How does a small protein grip a surface made mostly of loops, where oily aromatic rings lie beside charged groups and exposed backbone? Covering the rings is favorable, but polar atoms that lose their water need new partners. That is the problem posed by our site on nuclear receptor 2C2-associated protein from Clupeocephala.

Here is the target: MAESLICNSTQSRVSSVLNRDVKQFGKKFMFDSNEETCWNSDQGESQWVLLEFPQHVKVSEVRLQFQGGFSGKSCKLEGSSKDENLRHILNFYPEDNNSLQSFPIPDAPLVQKLKIVFENSTDFFGRIIVYTLDILGEKDL

And here is our starting minibinder, 83 residues long: MPKISVEEAKKLIEELFDKHPNPLDVNMNDVFNVFLRMVLQGVSEEEVEEVLEVVAKHAKPHQAIVMRQIVKDLIELHKKLNQ

In silico complex, binder last:
Amino acid sequence: MAESLICNSTQSRVSSVLNRDVKQFGKKFMFDSNEETCWNSDQGESQWVLLEFPQHVKVSEVRLQFQGGFSGKSCKLEGSSKDENLRHILNFYPEDNNSLQSFPIPDAPLVQKLKIVFENSTDFFGRIIVYTLDILGEKDL
Amino acid sequence: MPKISVEEAKKLIEELFDKHPNPLDVNMNDVFNVFLRMVLQGVSEEEVEEVLEVVAKHAKPHQAIVMRQIVKDLIELHKKLNQ
């Protein structure tokens, strides 16, 4: 049974934060269930979020909500076990709007690290804005 | 070729926000494209600021802050490319 894998012990990193202002635009605002807070990247050709789960998990779904105008039109999902190099899992292509979009992950791969790479931003300067990021799946006991 | 006036730009911004009861549903690339047109047509920074104030009136605060930053970056790029 799939459930959210994001919890207080999930570690996260992002590629960049607008003006390095983590208090206003930082990564935590993807996980606070607040439609008025979001992660804002800085400019660049690609942006990313790296998640590290407290245990191995089987990942089955990515849920993303962008700010329309600041979405990645071409995204990659990569993952690995602890202390291993990331491997490709999925390419996916979001719509450029504010809806919460769902992207199924085939075969529920087992990972402890998960990276989402956002490419081809709809923003002229390559910025990405995310209101919500969620990963659904099952914890591996 | 006719330039976009400040008043036309303000009206375009208002129309974009009027399409959506929730300002978060506005595609901010459409907003950016109004500023791109203004900057490429050589309007003054004072005129750009007037239109940014209209954005701030209708958008959520975080949308307005981001738009202001990317328009500033656009103006700086345009100056460098026209040197």
């Amino acid at each position: 049974m799939a459930e959210s894998l994001i919890c207080n012990s999930t570690q996260s990193r992002v590629s960049s934060v607008l003006n390095r202002d983590v208090k206003q635009f930082g990564k935590k605002f993807m996980f606070d269930s607040n439609e008025e807070t979001c992660w804002n990247s800085d400019q660049g050709e690609s942006q990313w979020v790296l998640l590290e789960f407290p245990q191995h998990v089987k990942v089955s779904e990515v849920r993303l909500q962008f700010q329309g105008g600041f979405s990645g039109k071409s995204c990659k999902l990569e993952g690995s076990s602890k202390d291993e190099n990331l491997r490709h899992i999925l390419n996916f292509y979001p719509e450029d709007n504010n809806s919460l979009q769902s992207f199924p992950i085939p075969d529920a791969p087992l990972v402890q690290k998960l990276k989402i790479v956002f490419e081809n931003s709809t923003d002229f300067f390559g910025r990405i804005i995310v209101y919500t990021l969620d990963i659904l799946g099952e914890k591996d006991l | 070729m006719p330039k976009i006036s400040v008043e036309e730009a303000k009206k375009l911004i208002e129309e974009l926000f009027d399409k959506h009861p929730n300002p978060l549903d506005v595609n901010m690339n459409d907003v950016f494209n109004v500023f791109l047109r203004m900057v490429l047509q050589g309007v003054s920074e004072e005129e750009v600021e007037e239109v940014l104030e209209v954005v701030a009136k209708h958008a959520k605060p975080h949308q307005a802050i981001v738009m202001r930053q990317i328009v500033k970056d656009l103006i700086e790029l345009h100056k460098k490319l026209n040197q």

Every structure and every verdict on binding is a prediction from a modeled interface, not a measurement.

The binder meets the target mainly through helix 2, the loop leading into it, and helix 4. Each design makes a change to the best sequence so far, which we call the template.

## Design 1: H62->D

Under H62->D, the interface is predicted to become weaker. In helix 4, the binder's H62 rests against target E36 and Y131 and hydrogen-bonds to that tyrosine. Aspartate trades these for a hydrogen bond to target Q24 and contact with F25. A small acid is probably a poor substitute for a ring here, especially near the target's acidic E36. We keep histidine.

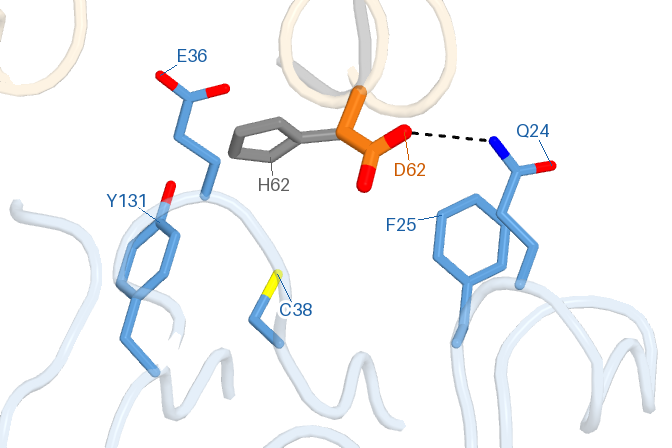
H62->D with target Q24, F25, E36, C38 and Y131, showing the old side chain in gray, the new one in orange and target residues in blue. Dashes in these pictures mark polar contacts in a single prediction; the text follows the consensus of the predictions, so the two can differ.

## Design 2: R37->Q

Once R37->Q is introduced, the modeled interaction strengthens. This helix 2 position loses a positive charge, but neither arginine nor glutamine keeps up any contact with the target, so the contacts do not explain the gain. Q37 enters the template.

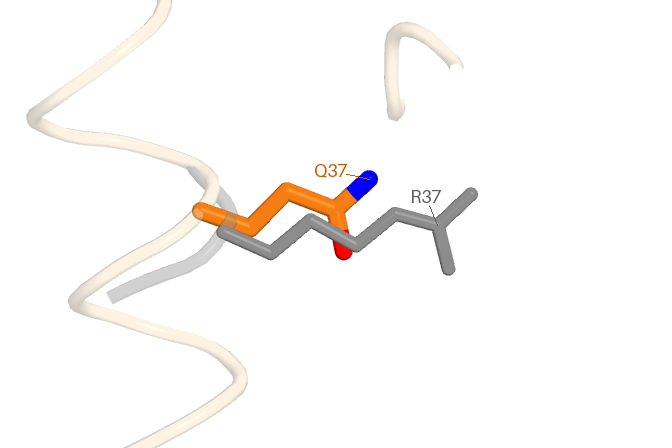
R37->Q, with no target residue near enough to draw.

## Design 3: N27->Y

The N27->Y variant loses a great deal of predicted strength against the template. Just before helix 2, the binder's N27 touches target G68 and hydrogen-bonds to D96 and to the backbone of G69 and D96. Tyrosine lies against the same residues and still bonds to the D96 side chain, but the bonds to the backbone disappear. Binder L24 also loses its backbone bond to target Q67, and binder L77 leaves target F125. The ring seems too bulky for the close polar fit of the amide, so asparagine stays.

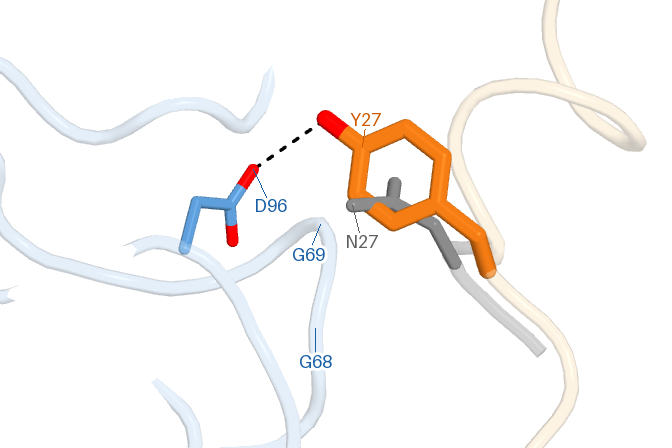
N27->Y beside target G68, G69 and D96.

## Design 4: I70->M

Given I70->M, computed binding stays about level. The binder's I70, in helix 4, sits against target F70, F125 and R127. Methionine keeps target F70 and reaches D123 in place of the others. Meanwhile binder F32 picks up target F125, and binder H62 slips off target E36. This looks like an even trade between nonpolar side chains, and the template is unchanged.

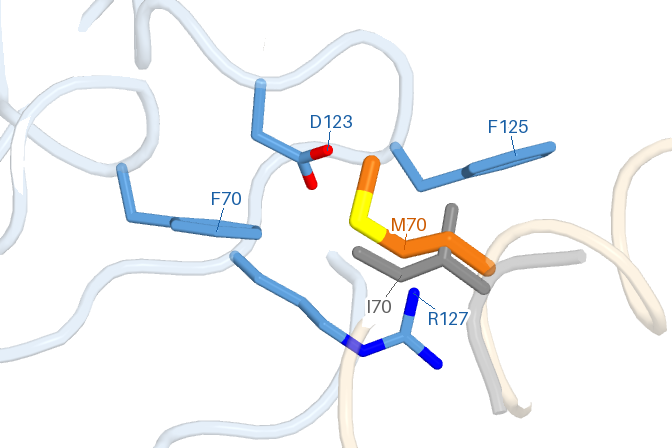
I70->M among target F70, D123, F125 and R127.

## Design 5: M28->V

In mutant M28->V, predicted binding is greatly diminished. The binder's M28, in helix 2, nestles against target Q67 and F70 and makes a backbone-to-backbone hydrogen bond with G68. Valine retains all of this, although binder Q63 loses its hydrogen bond to target Q67. But touching the same neighbors need not mean filling the same space, and a short, branched side chain may fit much less snugly. We keep methionine.

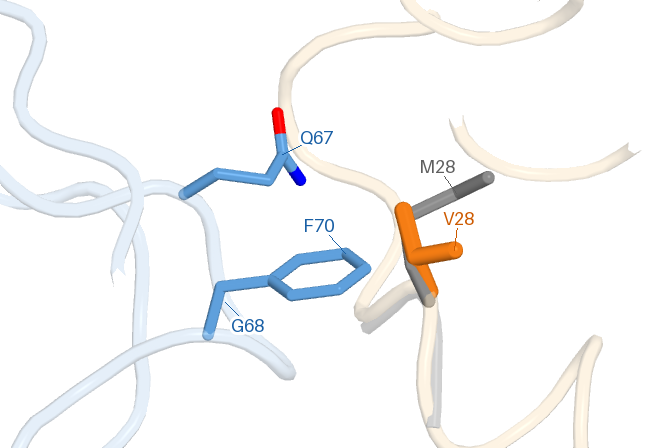
M28->V with target Q67, G68 and F70.

## Design 6: N27->H

N27->H makes modeled binding weaker. Histidine preserves this loop position's hydrogen bonds to target D96, backbone included, but drops the bond to the backbone of target G69. Elsewhere, binder N29 gains a bond to the target's T122 backbone and binder V66 reaches target L18, while binder L77 leaves target F125. Histidine keeps more of asparagine's bonding than tyrosine does and costs less, which suggests that compact polar geometry matters. N27 remains.

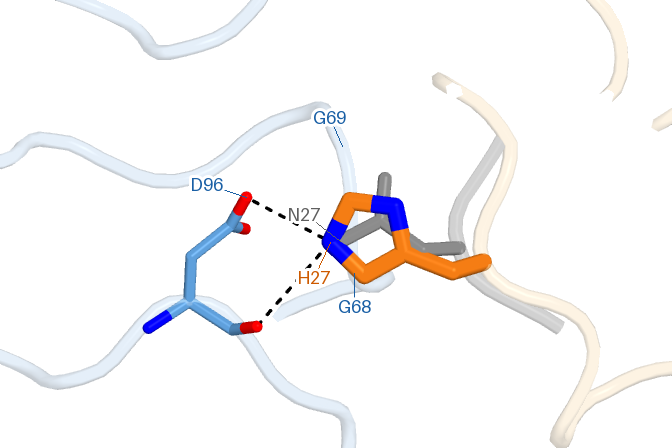
N27->H next to target G68, G69 and D96.

## Design 7: L24->T

Under L24->T, the interface is expected to weaken. The binder's loop residue L24 leans on target E35 and Y131, while its backbone bonds to target Q67 and N98. Threonine holds on to everything except E35. Being shorter and more polar, it probably covers this patch less well. Leucine stays in the template.

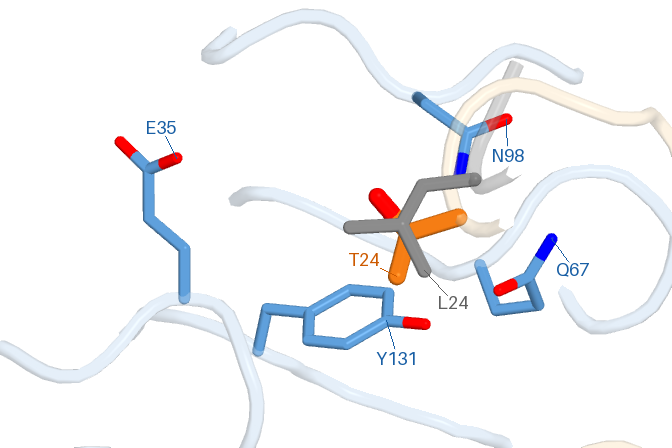
L24->T with target E35, Q67, N98 and Y131.

## Design 8: M28->I

Once M28->I is introduced, the predicted interaction weakens sharply. Like methionine, isoleucine touches target Q67 and F70 and keeps the backbone bond to G68. Around it, the bond to the target's G69 backbone passes from binder N27 to N29, which also bonds to the target's T122 backbone, and binder I70 loses target R127. Isoleucine and valine both branch right beside the backbone, so we can suspect that shape matters here beyond simple greasiness. Methionine stays.

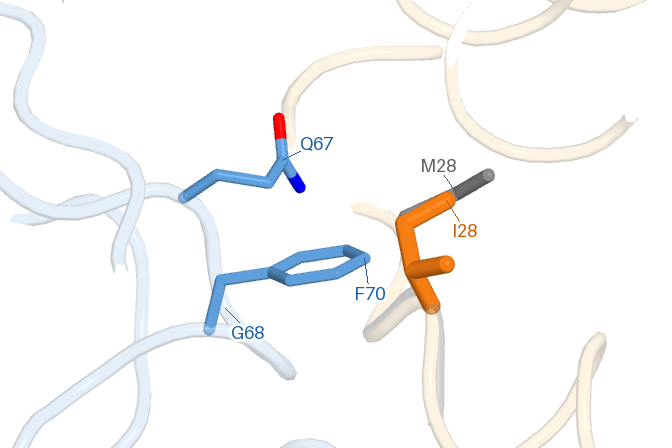
M28->I against target Q67, G68 and F70.

## Design 9: R68->K

The R68->K variant keeps roughly the computed strength of the template. Although this binder position is in helix 4, neither side chain has a lasting contact with the target, and both are positive. An even result fits that picture, and we carry on with arginine.

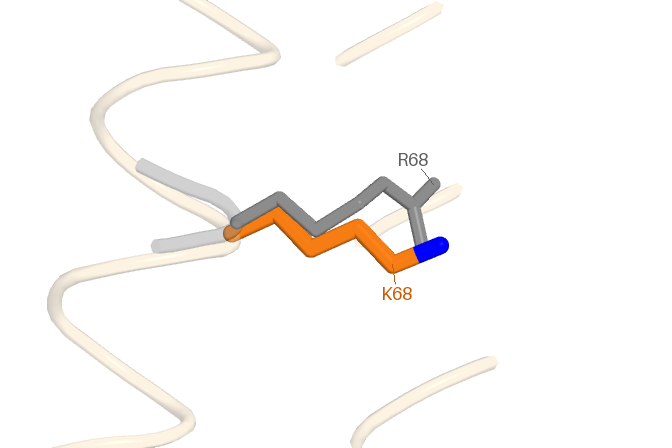
R68->K, with no target residue within drawing range.

## Design 10: E46->D

Given E46->D, predicted binding rises. This shortens an acid in the binder's helix 3, where neither version engages the target. At the interface, binder N29 gains contact with target G69 and F70 and a bond to the G69 backbone. Binder N27 gives up its own G69 bond and its contact with target G68, and binder L24 loses its backbone bond to target Q67. Any effect is presumably indirect, and these mixed shifts offer no clear cause. D46 joins Q37 in the template.

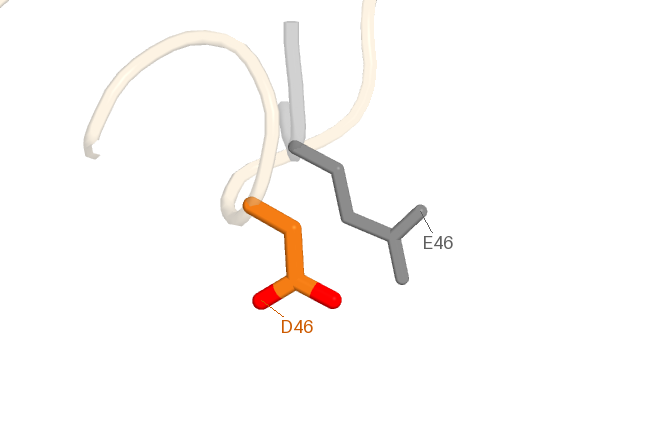
E46->D, with no target residue close enough to appear.

## Design 11: M28->V

With M28->V made on this updated template, modeled binding is again greatly diminished. Valine retains methionine's contacts with target Q67, G68 and F70. Next door, binder N29 loses target F70 and its hydrogen bonds to D123 and the G69 backbone, while binder N27 recovers target G68 and G69, and binder F32 reaches target F124. The surrounding shifts differ from last time but the penalty repeats, which points toward the side chain's own fit. M28 is retained.

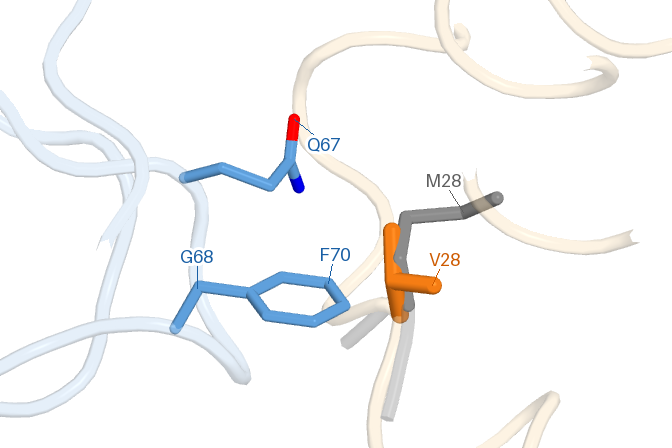
M28->V alongside target Q67, G68 and F70.

## Design 12: F32->A

F32->A makes predicted binding far weaker. From helix 2, the binder's F32 lies against target F125 and R127, and alanine reaches neither. Binder N29 also loses its hold on target F70 and its bonds to G69 and D123. There are gains, including a salt bridge from binder K60 to target E36, but they apparently cannot replace a broad ring laid against aromatic and arginine side chains. We keep phenylalanine.

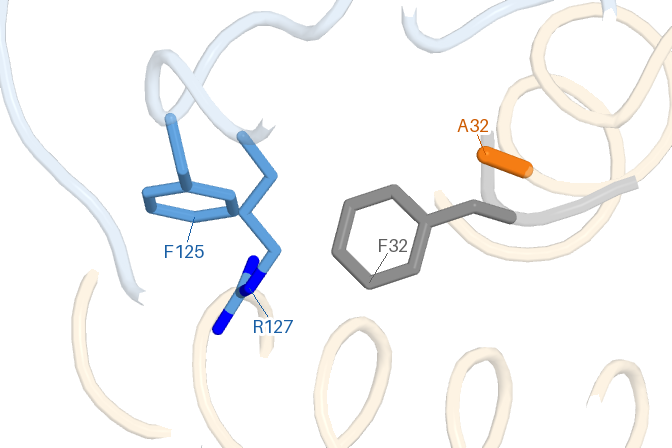
F32->A facing target F125 and R127.

## Design 13: I70->E

Under I70->E, the interface is predicted to become stronger. In this template, the binder's I70 touches target L18, F70 and R127. Glutamate gives up L18, stays against target F70 and forms a salt bridge with R127, though it also comes near the target's negative D123. Binder L24 regains its backbone bond to target Q67, and binder N27 picks up target G68 and the D96 backbone, while binder N29 sheds its F70 contact and its bonds to G69 and D123. The salt bridge plausibly outweighs the repulsion, perhaps helped by the loop's adjustment. E70 enters the template.

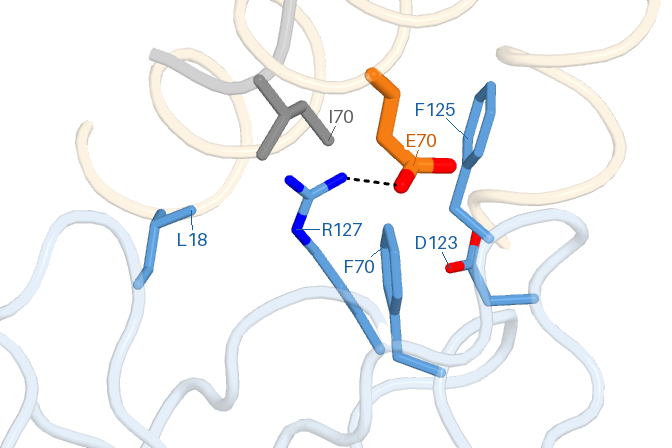
I70->E among target L18, F70, D123, F125 and R127.

## Design 14: E70->K

Once E70->K is introduced, the computed interaction persists at about the same strength. How can reversing a charge matter so little? The target offers both signs here: glutamate pairs with its R127, and lysine with its D123. Lysine also lies along target F70 and F125, while binder F32 loses target F124 and F125, and binder V66 loses target L18. One salt bridge seems to stand in for the other, and the template keeps glutamate.

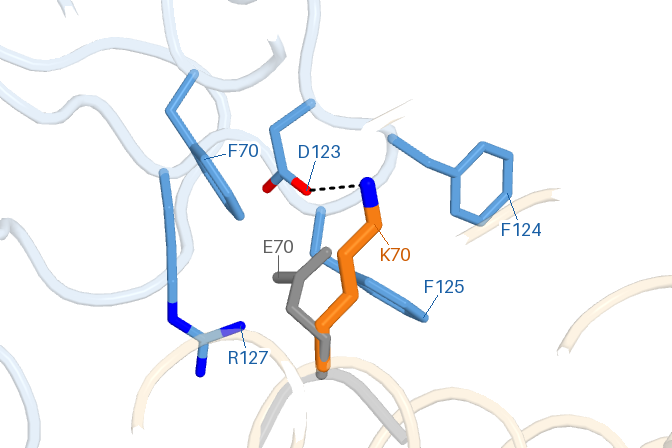
E70->K with target F70, D123, F124, F125 and R127.

## Design 15: D73->E

The D73->E variant roughly matches the template's predicted strength. In helix 4, the binder's D73 hydrogen-bonds to target Q43, touches F125 and forms a salt bridge with R127. The longer glutamate does the same, while approaching the target's acidic D42. The extra length appears to buy nothing overall, so aspartate stays.

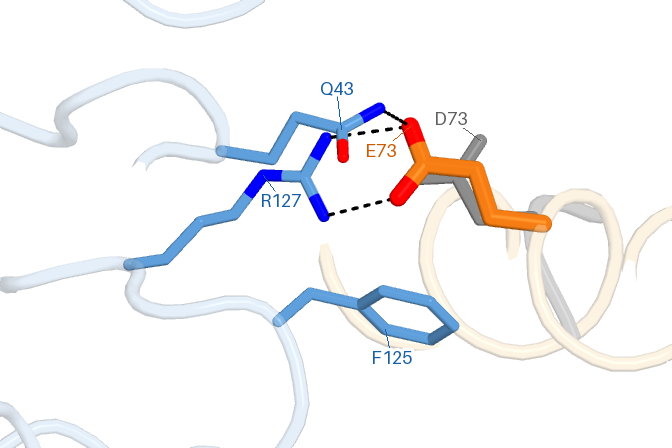
D73->E near target Q43, F125 and R127.

## Design 16: D73->L

Given D73->L, modeled binding stays about level. Leucine forfeits the hydrogen bond to target Q43 and the salt bridge with R127, and simply rests against Q43 and F125. Binder V66 meanwhile exchanges target L18 for R127. Nonpolar contact may make up the difference, since a charged group pays a price for leaving water. The template keeps D73.

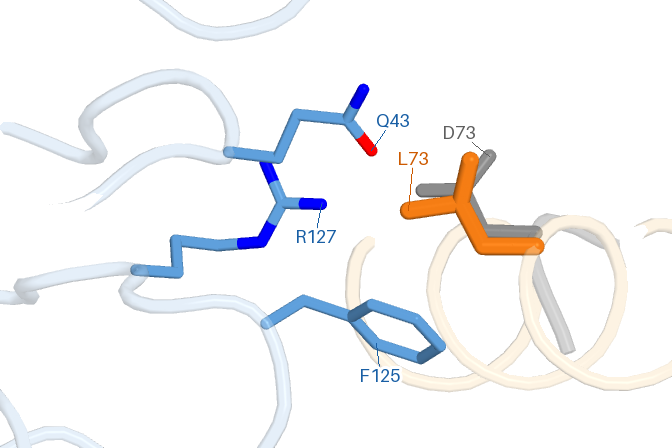
D73->L beside target Q43, F125 and R127.

## What this target asks of a binder

The best design overall carries R37->Q + E46->D + I70->E. It is predicted to bind far better than the start, and its interface is modeled with confidence.

Its sequence is: MPKISVEEAKKLIEELFDKHPNPLDVNMNDVFNVFLQMVLQGVSEDEVEEVLEVVAKHAKPHQAIVMRQEVKDLIELHKKLNQ

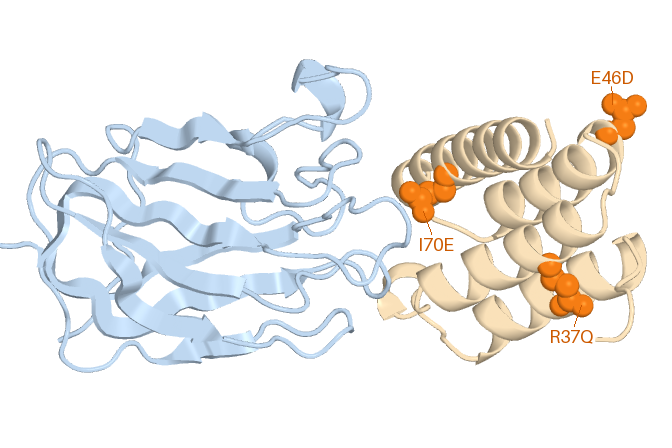
The whole final complex, with the target in pale blue, the binder in pale orange and the side chains changed by R37->Q + E46->D + I70->E as orange spheres.

The predictions favor a precise fit where the binder's loop runs into helix 2. They prefer leucine at 24, over target E35 and Y131, and a compact amide at 27, bonding to target D96 and nearby backbone. Position 28 does best with long, unbranched methionine against target Q67 and F70, and position 32 with an aromatic ring against target F124 and F125. The changes to avoid are threonine at 24, rings at 27, valine or isoleucine at 28 and alanine at 32.

Along helix 4, the models favor histidine over aspartate at binder position 62, facing target Y131. At binder position 70 they favor a long, charged side chain that touches target F70 and pairs with either R127 or D123, while binder position 73 accepts either acid or leucine. Finally, they favor glutamine at 37 and aspartate at 46 of the binder, for reasons the contacts leave open, so positions away from the interface deserve a look too.